# Varying a nanobody against a DUF4258 domain-containing protein

The surface covered by this nanobody on its target, a DUF4258 domain-containing protein from Acetobacterium, spanned a basic helical patch, several strands, and loops bearing aromatic and charged side chains.

Target sequence: MKIEDLRGLYEKDVVFFTQHVIERCKQRNIRPKHIRIAVMSGSIIEDYPDDFLTPSCLILGYIAPDTPLHIVIASNGESAKIVTAYYPDPDKWMSDMKTRKEFEQ

Starting nanobody: QVQLQESGGGLVQAGGSLRLSCAASGYIDDVLGGGWYRQAPGKEREFVAAINLEGSTNYADSVKGRFTISRDNAKNTVYLQMNSLKPEDTAVYYCAAYISTETYVDLYWGQGTQVTVSS

Structure prediction before any mutation:
């Protein structure tokens, strides 16, 4: 999927949160406005095949110059759902916040 | 370290039932979605069933009506109830899941569990 298509879904107001995601974001101090900022200015850094899941991707965006946010978002092309969002751990990700360190153990 | 562990495989007569479990262990916030694949000797691995975080399911045509996927979020476990088993269902069954922590998400695979259906 393409980032422009996801941004289009935000413009149409068809990006949804589940109650579960709302609770996780509250625990992690992530507000819906942060997620929108990250999608509107960020990029897709991984695609997740949907052999057993709705098509989804991992997005990296910055909500402030030094504050990266990762977002997993699923979409069927007509609407999208935020699956999870978190502040990436620098111990798990290279300094670019898009390359996984676990391959380099 | 996050790990997936399958259980519940074995030998069963045609027409019988088995229930597979796939338990995620380690420091885990959520199993975001999970599913089952199977691989018979000499064949490509094939999709069996999937369930997402919200409980929506999808099945391969060959198992619809006979298999039911479910999840228990409190136990971080995905189940596959297999009824009306046929010799054609004989395979190694692998679970796979996208699992999140507070700071990352990844795809994990189990080691597989053998299911053998005798005629």
């Amino acid at each position: 999927m393409k980032i422009e298509d996801l941004r289009g879904l935000y413009e149409k107001d068809v990006v949804f949160f589940t109650q579960h995601v709302i609770e996780r974001c509250k625990q992690r101090n992530i507000r819906p406005k942060h997620i929108r900022i990250a999608v509107m200015s960020g990029s897709i850094i991984e695609d997740y095949p949907d052999d057993f899941l709705t098509p989804s991707c991992l997005i990296l965006g910055y909500i402030a110059p030094d504050t990266p946010l990762h977002i997993v978002i699923a979409s069927n092309g007509e609407s999208a759902k935020i699956v999870t969002a978190y502040y990436p751990d620098p111990d798990k990700w290279m300094s670019d916040m898009k390359t996984r360190k676990e391959f380099e153990q | 370290q996050v790990q997936l562990q399958e259980s519940g495989g074995g030998l069963v007569q045609a027409g019988g039932s088995l229930r597979l479990s796939c338990a995620a262990s380690g420091y885990i916030d959520d199993v975001l979605g999970g599913g089952w694949y199977r691989q018979a000797p000499g064949k490509e691995r094939e999709f069996v069933a999937a369930i997402n975080l919200e409980g929506s399911t999808n099945y391969a045509d060959s198992v619809k009506g006979r298999f039911t996927i479910s999840r228990d979020n409190a136990k971080n476990t995905v189940y596959l109830q297999m009824n009306s088993l046929k010799p054609e269902d004989t395979a190694v069954y692998y679970c796979a899941a996208y699992i999140s922590t507070e700071t990352y998400v990844d795809l994990y695979w189990g080691q597989g569990t053998q299911v053998t259906v005798s005629s």

Numbering runs sequentially along each chain rather than by an antibody scheme. All structures and binding outcomes were computed, not measured. Each candidate was made from, and compared with, the best design so far, called the reference.

## 1. I51L and Y104H

Together, I51L and Y104H were expected to lower affinity for the target. Binder Tyr104, in CDR3, had rested against target Tyr86, Lys92 and Trp93, while CDR2's Ile51 only grazed target Phe52. The candidate could not be placed reliably. A smaller ring at 104 may have covered too little surface, but neither mutation was tested alone. The starting design remained the reference.

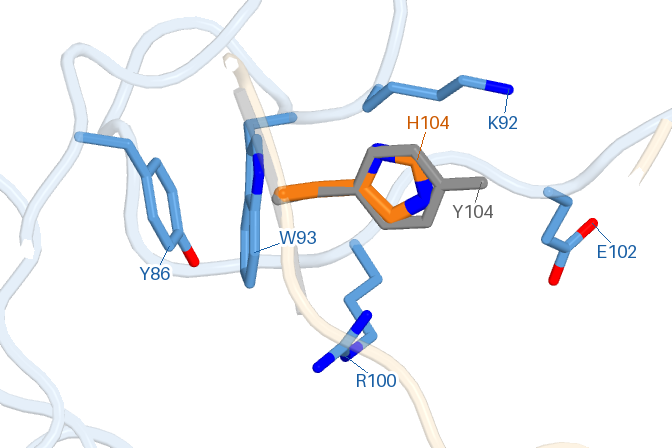
Y104H, with the old side chain gray, the new one orange, and target Tyr86, Lys92 and Trp93 among the blue residues. Here and below, any dashes link polar atoms that lie close in one sampled model; the text counts only contacts that most of the models share.

## 2. E102R and Y104W

Predicted binding improved with E102R and Y104W, and both were carried forward. Binder position 102 stayed at the interface's margin. Binder Trp104 kept contact with target Lys92 and Trp93 and exchanged target Tyr86 for Arg100, while binder Val105 lost its backbone hydrogen bond to that tyrosine. The broader ring plausibly suited this loop, although the two contributions could not be separated.

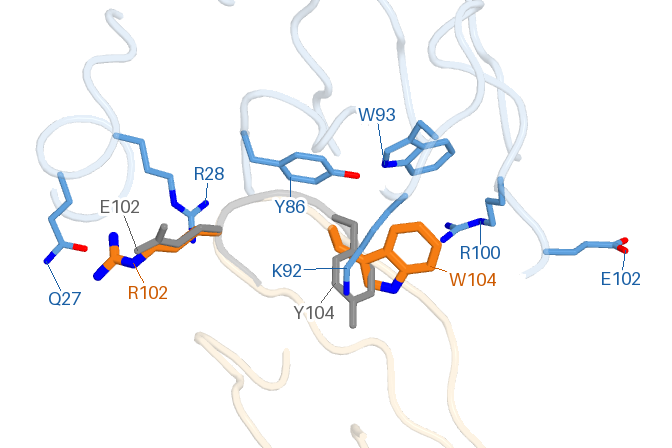
Y104W and E102R near target Arg28, Lys92, Trp93 and Arg100.

## 3. G33V

Swapping in G33V gave a stronger predicted binder and a new reference. In CDR1, Gly33 had scarcely reached target Phe52, whereas valine lay against the ring, probably burying more nonpolar surface. Binder Asn58 also gained a hydrogen bond to that phenylalanine's backbone.

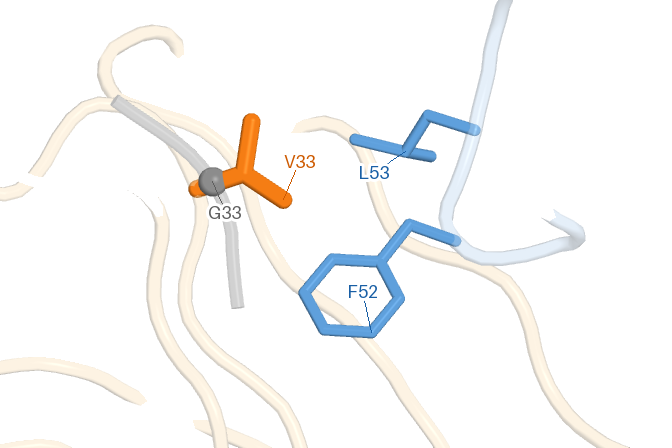
G33V beside target Phe52 and Leu53.

## 4. S100D

Against the reference, the S100D candidate's modelled hold was firmer, and the mutation was kept. CDR3's Ser100 had only brushed target Arg28 and Thr84. Aspartate formed a salt bridge with the arginine and settled against the threonine with a hydrogen bond. These apparently outweighed the contacts lost between binder Phe47 and target Asp51, and between binder Thr101 and target Arg28.

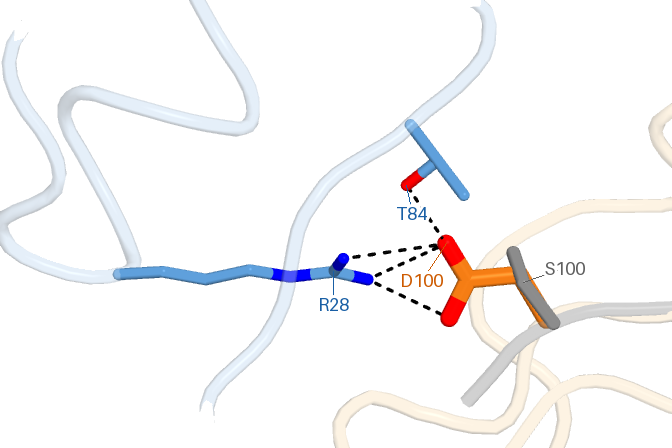
S100D with target Arg28 and Thr84.

## 5. V33L and G35W

The CDR1 pair V33L and G35W was expected to lower affinity sharply and was dropped. Binder Val33 had leaned on target Phe52, with binder Gly35 just within reach of it. No dependable pose emerged, so crowding by the larger side chains was only a possible explanation.

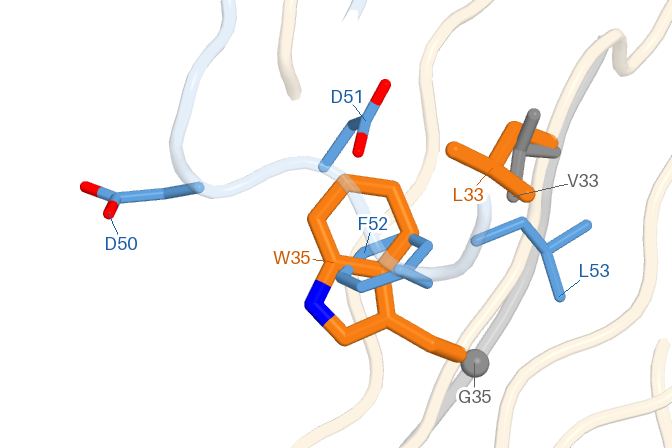
V33L and G35W, laid onto the earlier pose, near target Asp51, Phe52 and Leu53.

## 6. R102N

Predicted binding held about level with R102N. Binder Arg102 had put positive charge near target Arg28, and asparagine replaced that with a hydrogen bond. Binder Val33 and Phe47 also gained contacts with target Leu53 and Asp51, respectively. The contacts did not explain the lack of benefit, and the reference kept its arginine.

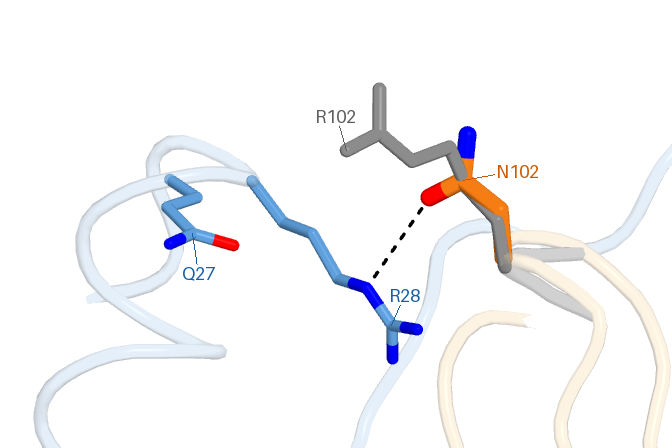
R102N beside target Gln27 and Arg28.

## 7. D30Q

Introducing D30Q left a far weaker predicted binder. CDR1's Asp30 had hydrogen-bonded to target His20 and formed a salt bridge with target Arg24; neutral glutamine merely lay against the arginine. Binder Asp29 picked up a bridge to that arginine, but binder Asn52, Glu54 and Asn58 lost contacts. The basic helix seemed to favor an acid here, and the aspartate stayed.

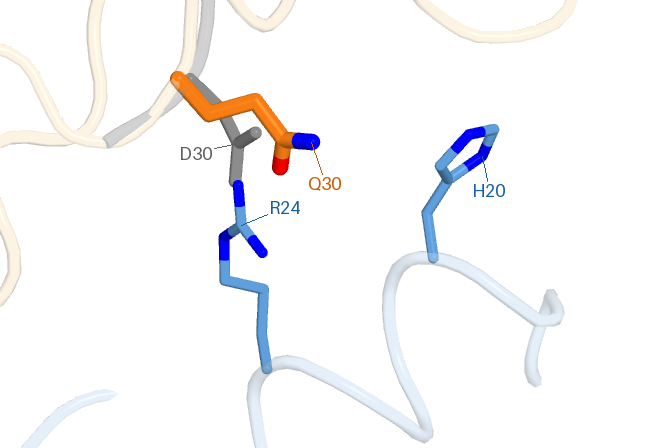
D30Q with target His20 and Arg24.

## 8. G34Y and E54R

With G34Y and E54R, the computed hold was much looser than the reference's. CDR2's Glu54 had hydrogen-bonded to target Thr18 and paired with target Lys81, whereas arginine set a like charge beside that lysine. Binder Tyr34 found no lasting contact where glycine had skimmed target Phe52. Repulsion, bulk or both could have been responsible, and neither mutation was kept.

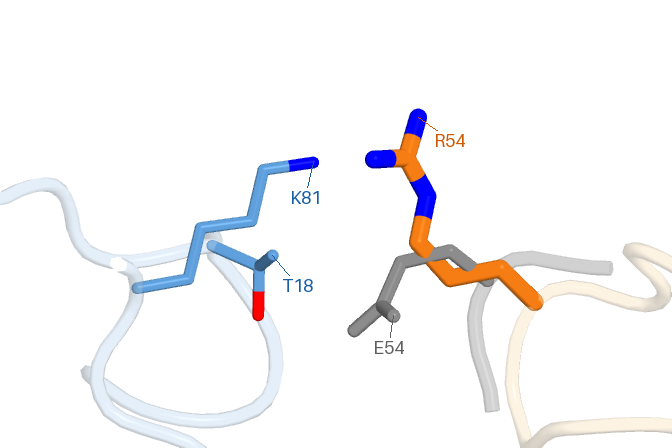
E54R near target Thr18 and Lys81.

## 9. D29L

D29L was expected to reduce affinity greatly and was set aside. In CDR1, leucine still touched target Arg24 but lost aspartate's backbone hydrogen bond to it and the salt bridge to target Arg28. Binder Asp30 also stopped resting against target His20. Nonpolar contact appeared a poor substitute for charge pairing.

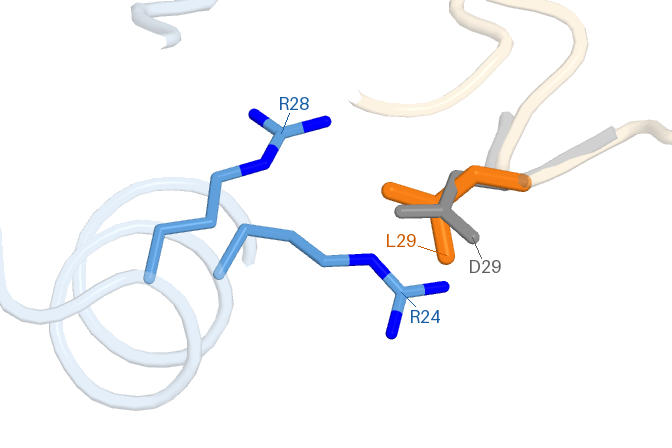
D29L with target Arg24 and Arg28.

## 10. L53I

Modelled binding was essentially unchanged with L53I, so the reference stood. Both side chains at this CDR2 position lay against target His20, suggesting that the contact tolerated either branching pattern.

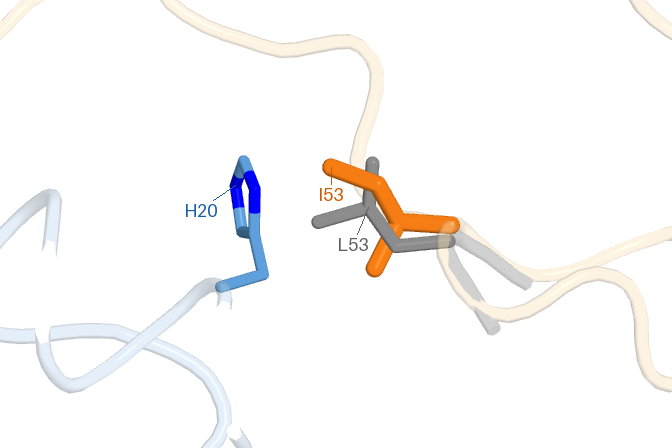
L53I beside target His20.

## 11. R102Q and D106F

Substituting R102Q and D106F produced a weaker predicted binder, which was not retained. Binder Gln102 removed the like charge near target Arg28 but made little contact. Binder Phe106 met target Phe103, giving up aspartate's salt bridge to target Arg100. Since a neutral amide at 102 had been tolerated earlier, the lost bridge was the likelier cause, though it was not isolated.

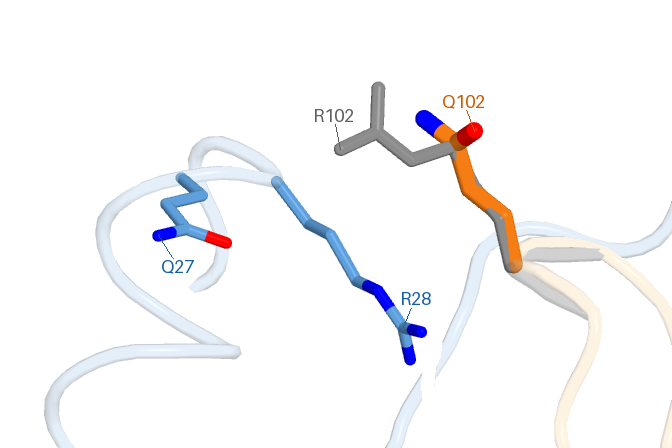
R102Q near target Gln27 and Arg28.

## 12. A97W

The A97W candidate's predicted grip was far looser than the reference's. CDR3's Ala97 had been marginally in touch with target Phe52, and tryptophan made no consistent target contact, although binder Leu107 gained one with that phenylalanine. The contacts left the large drop unexplained; the bulk may have disturbed the nanobody itself. Alanine stayed.

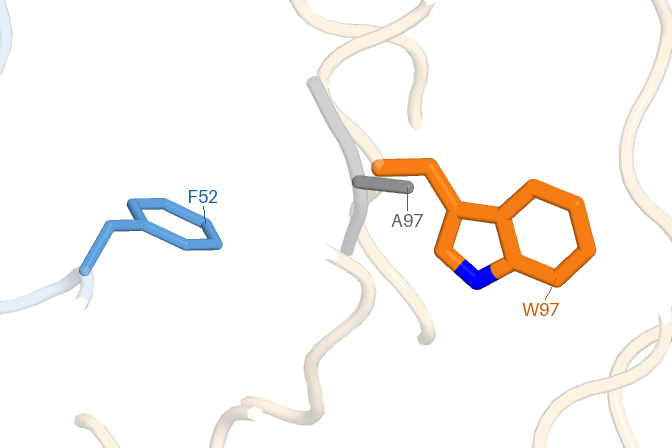
A97W with target Phe52.

## 13. A96Y and V105W

A96Y and V105W in CDR3 were expected to cut affinity steeply and were discarded. Binder Ala96 had sat against target Phe52. Binder Val105 had fitted against target Val72 and Tyr86, its backbone hydrogen-bonding to target Arg100. The candidate's placement was uncertain, perhaps because one or both aromatics overfilled these sites.

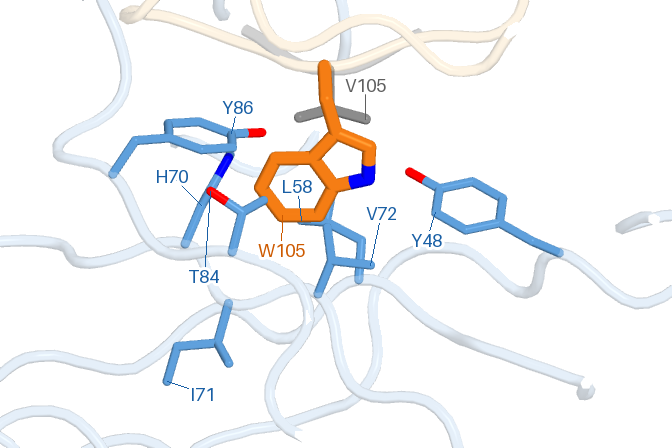
V105W, laid onto the earlier pose, among target Leu58, Val72 and Tyr86.

## 14. N52F and R102W

Computed binding worsened greatly with N52F and R102W, leaving the reference unchanged. The binder's new Phe52 touched target Leu53, as asparagine had, and binder Trp102 replaced a like-charge pairing by lying along target Gln27 and Arg28. Binder Asp29 gained a salt bridge to target Arg24, while binder Glu54 lost its packing against target Thr18. These shifts did not readily account for the decline.

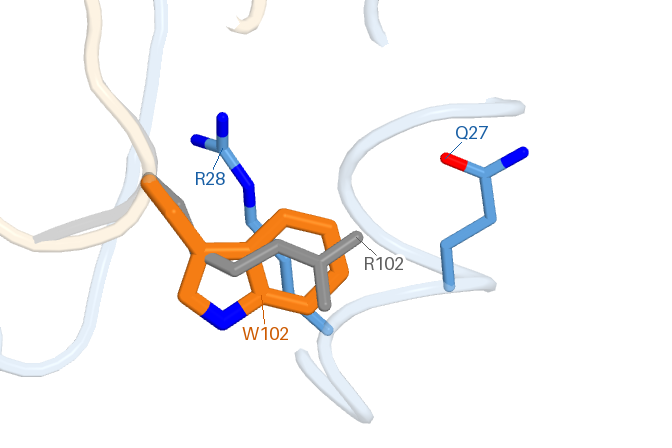
R102W beside target Gln27 and Arg28.

## 15. L32N

Swapping in L32N gave a much weaker predicted binder, so leucine stayed. CDR1's Leu32 had covered target Val83 and Thr84, and with asparagine no trustworthy pose was found. A polar amide probably suited this largely nonpolar strand patch poorly.

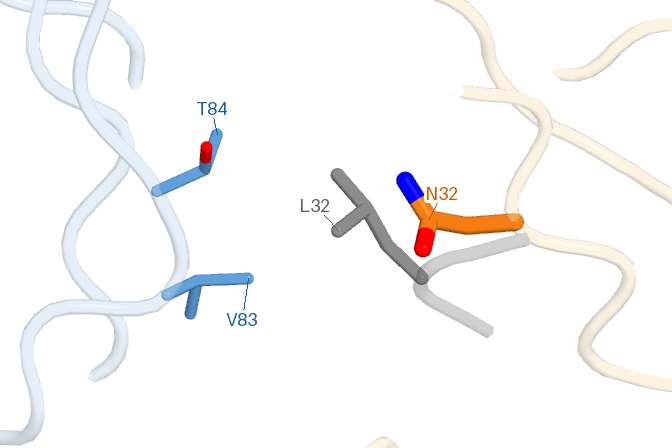
L32N, laid onto the earlier pose, near target Val83 and Thr84.

## 16. L32I and Y98R

With L32I and Y98R, the modelled hold was firmer than the reference's, and both were adopted. Binder Ile32 preserved leucine's contacts with target Val83 and Thr84. Binder Arg98 kept tyrosine's contact with target Tyr48 but left target Phe52 for a salt bridge with the neighboring Asp51. Binder Leu107 gained contact with that phenylalanine as binder Phe47 lost it. The new charge pair may have helped, but neither mutation was tested separately.

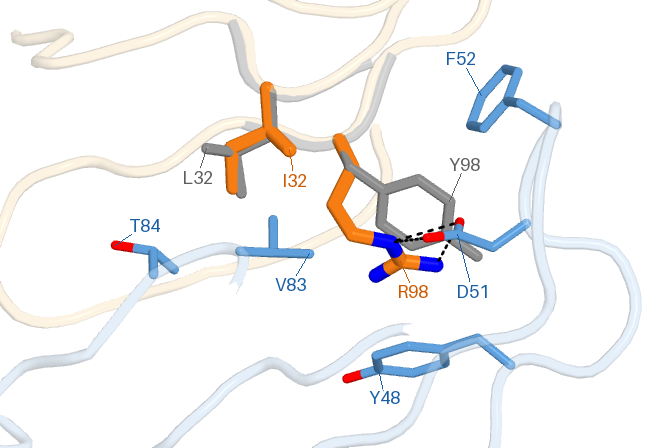
Y98R and L32I with target Tyr48, Asp51, Val83 and Thr84.

## 17. D30Q and A96L

D30Q with A96L was expected to lower affinity severely, and neither was kept. Binder Gln30 lost contact with target His20 and traded the salt bridge to target Arg24 for a hydrogen bond. Binder Leu96 touched target Phe52, as alanine had, while binder Leu107 lost that contact, among other shifts. D30Q alone had already been very costly, so the effect of A96L remained unclear.

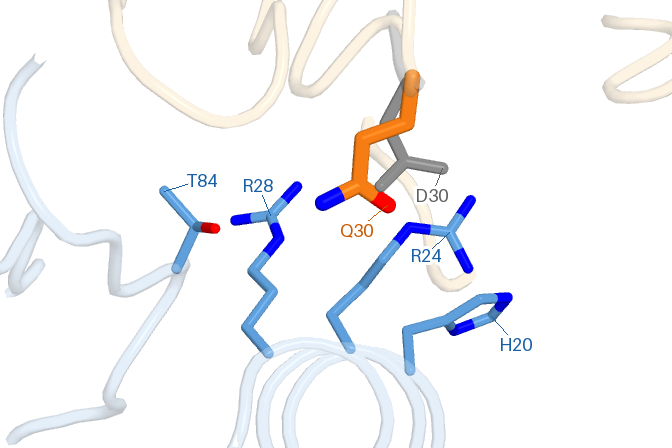
D30Q near target His20, Arg24 and Arg28.

## What this target wants from a binder

The best design was candidate 16, which carried L32I, G33V, Y98R, S100D, E102R and Y104W. It was predicted to bind far better than the start, with a confidently modelled interface.

Final sequence: QVQLQESGGGLVQAGGSLRLSCAASGYIDDVIVGGWYRQAPGKEREFVAAINLEGSTNYADSVKGRFTISRDNAKNTVYLQMNSLKPEDTAVYYCAARIDTRTWVDLYWGQGTQVTVSS

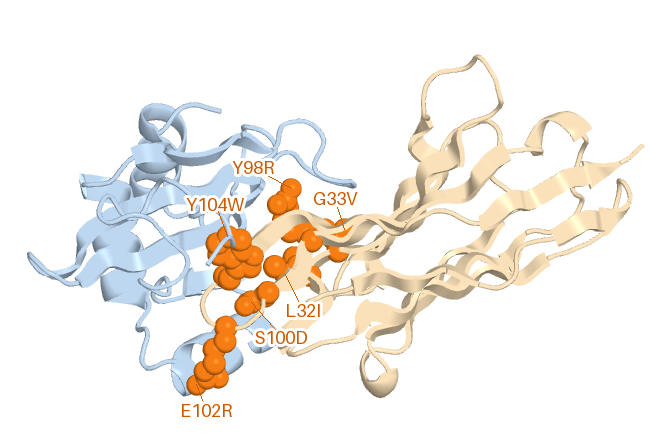
The final complex, with the target pale blue, the binder pale orange and side chains differing from the start as orange spheres.

The predictions favored aspartates at binder positions 29, 30 and 100, facing the target's helical Arg24 and Arg28. Evidence from paired mutations was also consistent with keeping acids at binder 54 and 106, and with arginine at 98 opposite target Asp51.

They favored moderately sized nonpolar side chains too: valine at binder 33 against target Phe52, and leucine or isoleucine at 32 over target Val83 and Thr84. Tryptophan at binder 104, beside target Lys92 and Trp93, belonged to a favorable pair. Binder 53 tolerated isoleucine, and 102 tolerated asparagine.

The predictions disfavored neutralizing the CDR1 acids, placing a polar amide at binder 32, and adding large rings where small binder residues bordered target Phe52. Every candidate with an aromatic at binder 34, 35, 96 or 97 fared far worse, although only the change at 97 was tested alone.